# Editing a minibinder against an ASCH domain protein

The target is an ASCH domain-containing protein from Catellatospora methionotrophica.

Target sequence: MHRMRLRPRWFDLLTTGHKTVEIRLHDERRAAVRLGDSITFSNTDTRQQTVAEVIGLRRFASFAAALDAIPTAAVAGPGADRATAEAELTATYSPADEAHHGVLAITMQVAAQMHPLS

Starting binder sequence: MKKFSEKELEELKKDYEEQFGALGLIKNKKVKEKYFVAFKTKNGDEVEIEVKGDKVLSARLLKKR

In silico complex, binder last:
Amino acid sequence: MHRMRLRPRWFDLLTTGHKTVEIRLHDERRAAVRLGDSITFSNTDTRQQTVAEVIGLRRFASFAAALDAIPTAAVAGPGADRATAEAELTATYSPADEAHHGVLAITMQVAAQMHPLS
Amino acid sequence: MKKFSEKELEELKKDYEEQFGALGLIKNKKVKEKYFVAFKTKNGDEVEIEVKGDKVLSARLLKKR
């Protein structure tokens, strides 16, 4: 199955349900992600894990194009500044890699949110 | 290669939007480049649609239910 790491802030946004879209370089590893697959996300600090199901996939030419089509709040939480989110998303990728691979936006559903216990 | 009629493309757009919300730009700016969206339709097919702004330009069947 797929494994991805998230820094604590992004991980917390995922587990609370504010973050429903993850944006990554569409490299060889991301190209293997299919609809219906599970992704195990790990918090880089605490090592806690959460599992999300892939329910949508969008391919874009760039991170900027992805953020033009996707609400910043869905990626980075309520009230998130787009420029700050874009800078954080692109901090580890070169413009050449972005141009070569393109960008994958993964729409996800975290399992805990599908069945609230009453 | 299956060709999708204009009516079928509009049905795919509606199907996507009912599940995931509006295609295209969230604010007043529109995505100017084409992009691709893969999703499972309500009837269980997996499709990929080609999108510009809020319009579906084409589609292809990825997997039949």

All structures and effects on binding here are computed predictions, not measurements.

## The pairing strand and the loop before it

Does the binder edit pair E33F/F36L compromise binding relative to the starting design?

Prediction: Yes, it compromises it. Binder Phe36 originally lies against target Arg59, with a hydrogen bond joining their backbones, while binder Glu33 grazes target Ala61. The variant cannot be placed reliably, so neither edit can be singled out.

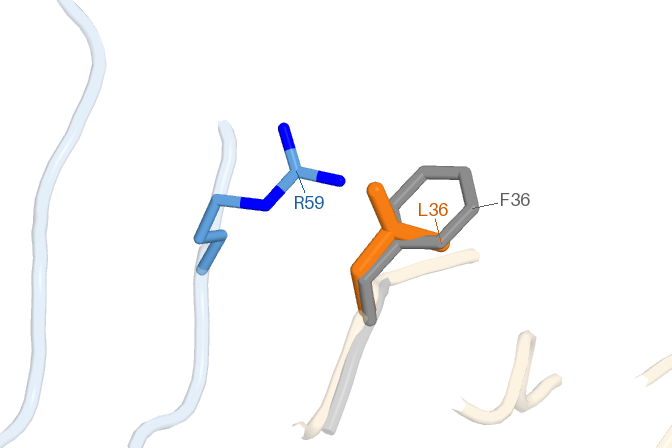
F36L near target Arg59, overlaid on the earlier pose, with the old side chain gray, the new one orange and the target blue. These views use one predicted model apiece and draw its polar contacts as dashes; the text counts only contacts that most of the models share.

True or false: I26F/K40I would cost the binder some of its binding.

Prediction: True, it loses some. Binder Ile26 rests on target Ala69, Ile70 and Pro71, and binder Lys40 just reaches target Leu35. A phenyl ring may be too bulky at 26, but without a trustworthy pose this remains a guess.

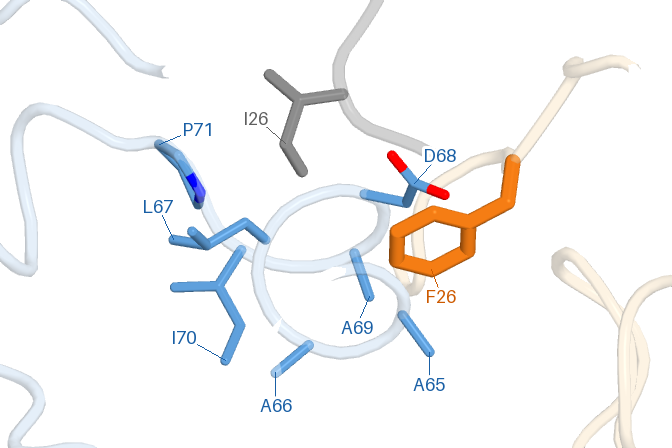
I26F overlaid on the earlier pose, beside target residues Ala65 through Pro71.

Does I26L weaken or strengthen association with the target?

Prediction: It does neither. Leucine gives up steady contact with target Ala69, Ile70 and Pro71, suggesting that this packing contributes little. The starting design remains the parent, the best so far and the basis for new edits.

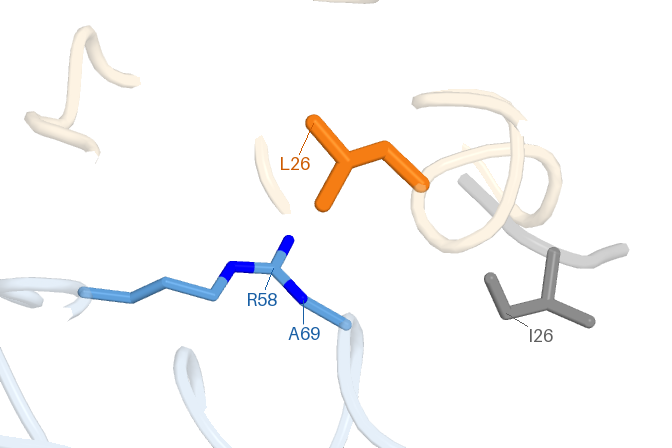
I26L near target Arg58 and Ala69, with the old binder overlaid on the new pose.

Does K29L/F36L compromise binding relative to the parent?

Prediction: No, it is a large improvement, and becomes the parent. Binder Leu36 keeps the backbone bond and packing with target Arg59, while position 29 makes no steady contact before or after. The gains lie elsewhere: binder Phe20 meets target Thr107, binder Ala38 meets target Leu35, and the backbone of binder Leu23 hydrogen-bonds to target Arg58. The binder may seat better, though either edit could be responsible.

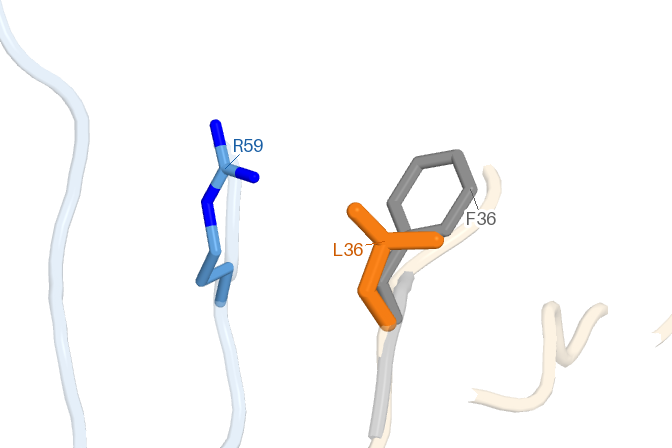
F36L beside target Arg59.

True or false: E33F alone would cost this parent some binding.

Prediction: True, much is lost. Binder Glu33 only skims target Ala61, whereas phenylalanine settles against target Ala65. However, the bond from binder Leu23 to target Arg58 disappears, so the new hydrophobic contact may come at the expense of fit elsewhere.

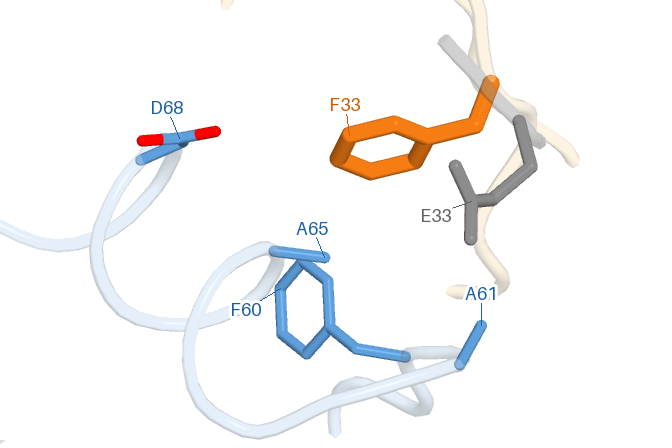
E33F among target Phe60, Ala61, Ala65 and Asp68.

## The helix and the outlying positions

Does F20R/L36F weaken or strengthen the association?

Prediction: It weakens it greatly. Binder Phe20 packs against target Ile55 and Thr107, which arginine only brushes, and binder Leu23 loses its bond to target Arg58. Position 36 keeps its contacts. A charged group probably suits this patch poorly, but restoring binder Phe36 may also hurt.

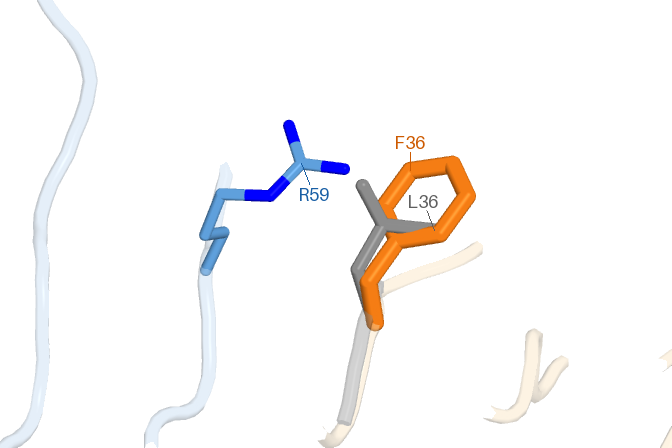
L36F beside target Arg59.

Does D54N compromise binding relative to the parent?

Prediction: No, it improves it, and the edit is carried forward. Neither side chain contacts the target steadily. Target Arg58 trades its hydrogen bond with binder Leu23 for bonds with binder Tyr16 and the Leu25 backbone. Binder Leu25 also meets target Thr107, while binder Phe20 leaves target Ile55. The contacts do not explain how removing this negative charge produces those changes.

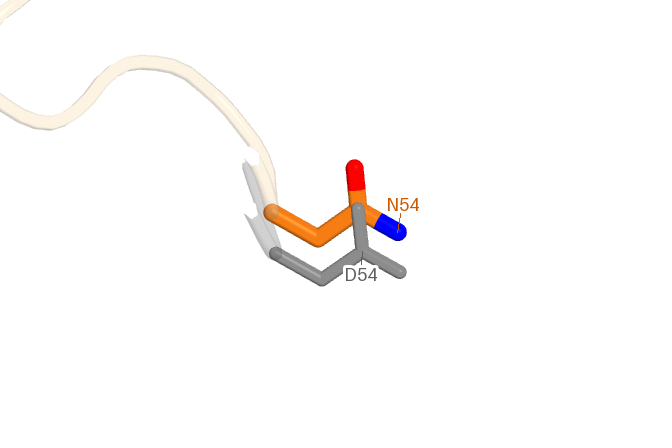
D54N, with no target residue close enough to draw.

True or false: I26L/L57I would cost the binder some binding.

Prediction: False, binding is retained at about the same level, and the parent stays. Binder position 26 touches the target lightly either way, and 57 has no steady contact. Binder Phe20 moves from target Gly56 and Thr107 to Arg58, which loses its bond to binder Tyr16, apparently an even exchange.

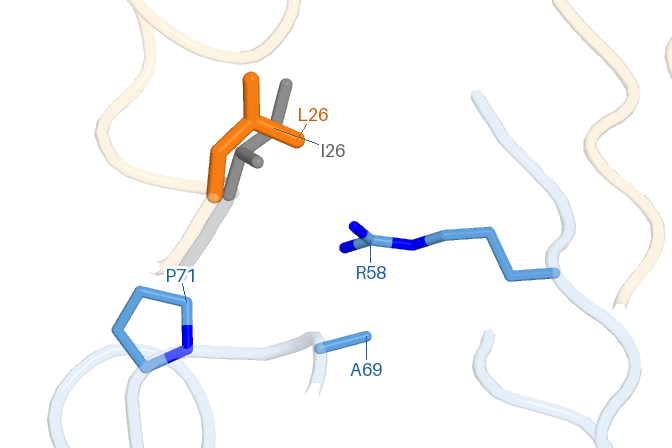
I26L near target Arg58, Ala69 and Pro71.

## The loop facing the target helix

Does V31A/E46I weaken or strengthen the association?

Prediction: It weakens it. Binder Val31 nestles against target Ala65, Asp68 and Ala69, contacts the shorter alanine loses, although binder Tyr35 picks up the last. Binder Ile46 lies on target Leu35 as glutamate does. Lost packing is a plausible cost, but the two edits are not separated here.

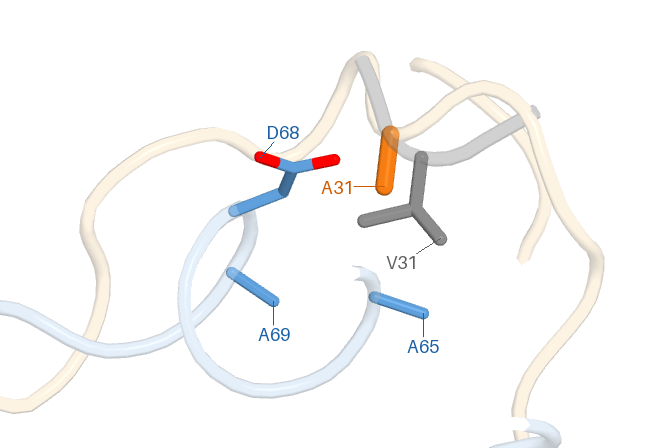
V31A facing target Ala65, Asp68 and Ala69.

Does E33F compromise binding now that the parent carries Asn54?

Prediction: Yes, severely. Where glutamate grazes target Ala65, the ring presses on target Phe60, Ala65 and Asp68. The binder shifts, and despite some fresh packing, its Leu25 loses both target Arg58 and Thr107. Again, a local gain seems to unsettle the wider interface.

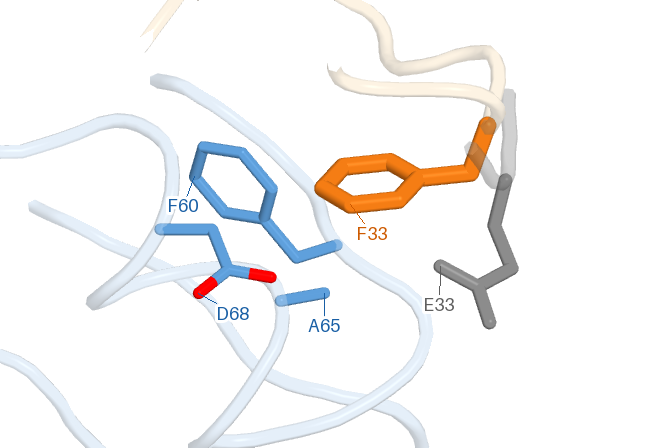
E33F beside target Phe60, Ala65 and Asp68.

True or false: K30P/E33F would cost the binder some binding.

Prediction: True, binding falls. Binder Phe33 sits on target Ala65 and Asp68, the pose shifts, and target Arg58 loses its bonds to binder Tyr16 and Leu25. The loss is smaller than with E33F alone. Binder position 30 makes no steady contact either way, so proline may soften the damage by restricting the loop.

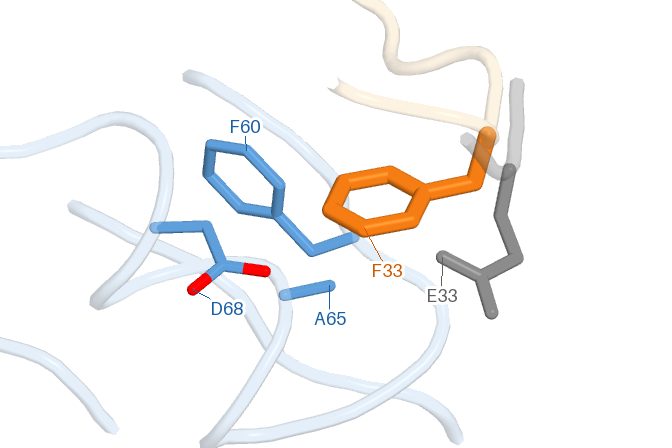
E33F in the K30P/E33F design, with target Phe60, Ala65 and Asp68.

Does G24I/L36W weaken or strengthen the association?

Prediction: It weakens it sharply. The binder adopts a different pose, losing the light touch of its Gly24 on target Pro71 and Ala74 and the backbone pairing of its Leu36 with target Arg59. Tryptophan may be too large, or the loop may need glycine's flexibility.

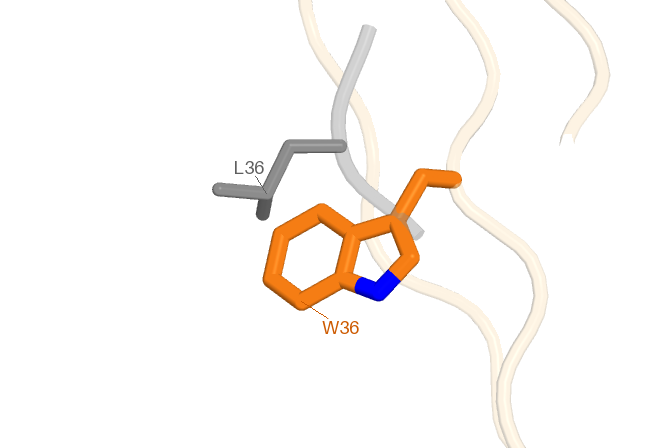
L36W, with the old binder overlaid on the new pose and no target residue close enough to draw.

Does I26L alone compromise binding relative to the current parent?

Prediction: No, it roughly matches it, and is not kept. Leucine skims target Ala69 and Pro71 like isoleucine, and also reaches target Arg58. Binder Phe20 and Tyr16 change contacts just as with I26L/L57I, suggesting that L57I matters little there.

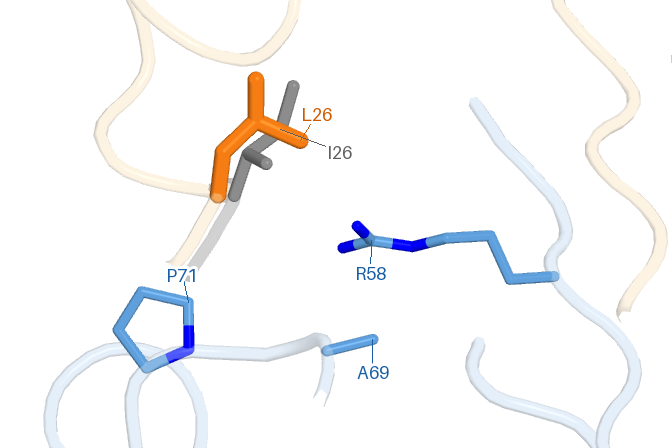
I26L beside target Arg58, Ala69 and Pro71.

## The sheet and its flanking loops

True or false: E46I alone would cost the binder some binding.

Prediction: True, and the loss is large. Binder Glu46 leans on target Leu35, so a hydrophobic replacement looks reasonable, yet no dependable pose emerges and contacts cannot explain why. This design fares worse than V31A/E46I, so that earlier loss cannot simply be assigned to V31A.

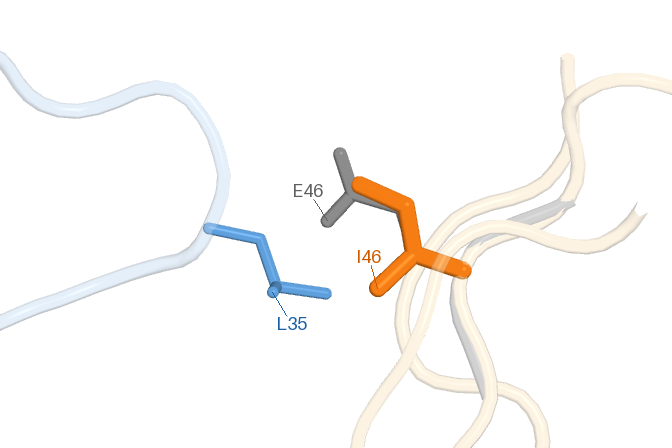
E46I overlaid on the parent's pose, near target Leu35.

Does F39L/E48D weaken or strengthen the association?

Prediction: It weakens it greatly, leaving no reliable pose. In the parent, binder Phe39 only brushes target Leu35 and Ile55. Binder Glu48, salt-bridged to target Arg59 in the starting design, now hardly touches it. Aspartate may shorten that electrostatic reach, or leucine may support the binder's fold less well.

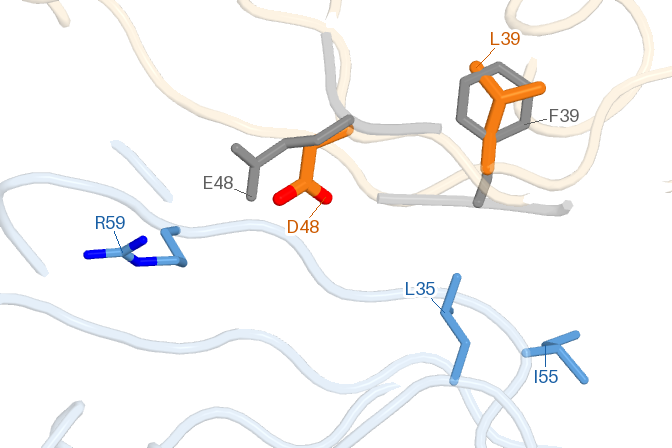
F39L and E48D overlaid on the parent's pose, with target Leu35, Ile55 and Arg59.

Does I26L/R65N compromise binding relative to the parent?

Prediction: No, it about equals the parent, which stays. Binder Leu26 again makes only glancing contacts, and binder Phe20 moves from target Gly56 and Thr107 to Arg58. The binder's terminal residue has no steady partner as arginine or asparagine, which probably explains its tolerance.

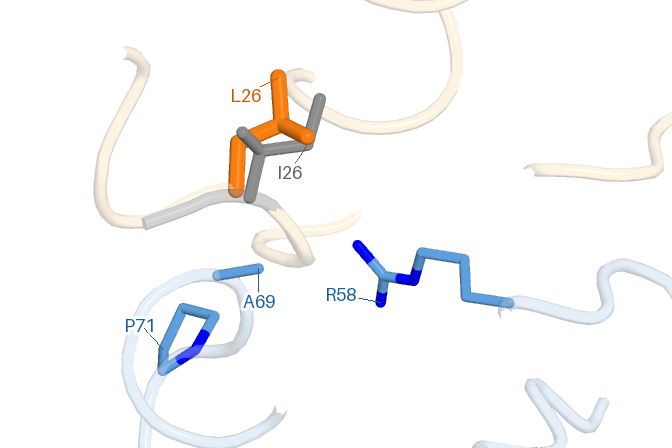
I26L in the I26L/R65N design, near target Arg58, Ala69 and Pro71.

True or false: E33F/A38F would cost the binder some binding.

Prediction: True, it loses a great deal, and its placement is uncertain. Binder Ala38 tucks against target Leu35 and pairs backbones with target Leu57, so a ring might force the strands apart. However, E33F, near target Ala65, is very costly alone, leaving the effect of A38F unresolved.

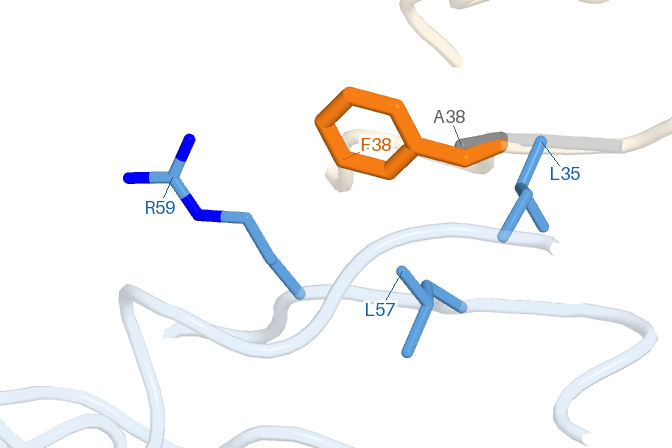
A38F overlaid on the parent's pose, with target Leu35, Leu57 and Arg59.

## The whole interface

The best design carries K29L/F36L/D54N. It has a confidently modelled interface and is predicted to bind far better than the start.

Final binder sequence: MKKFSEKELEELKKDYEEQFGALGLIKNLKVKEKYLVAFKTKNGDEVEIEVKGNKVLSARLLKKR

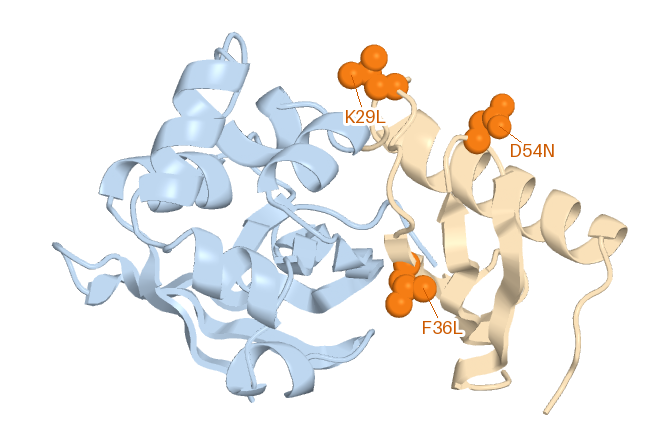
The final complex, with the target pale blue, the binder pale orange and the K29L/F36L/D54N side chains as orange spheres.

The predictions favor a binder strand paired with the target's, with backbone bonds from binder Leu36 and Ala38 to target Arg59 and Leu57. Alongside, binder Tyr35 and Val37 cover target Phe60 and Arg58. That arginine also hydrogen-bonds to binder Tyr16 and the Leu25 backbone, while hydrophobic binder Phe20 and Leu25 cover target Thr107. Binder Lys27, Leu29 and Val31 line the target helix around Asp68 and Ala69.

On the binder, single edits support glutamate over phenylalanine at 33, glutamate over isoleucine at 46, neutral asparagine at 54, and either isoleucine or leucine at 26. Paired edits more tentatively favor leucine at 29 and 36, phenylalanine at 20 and 39, glutamate at 48, and small residues at 24 and 38. Above all, the predictions favor avoiding hydrophobic bulk that disturbs the strand pairing or the hydrogen bonds around target Arg58.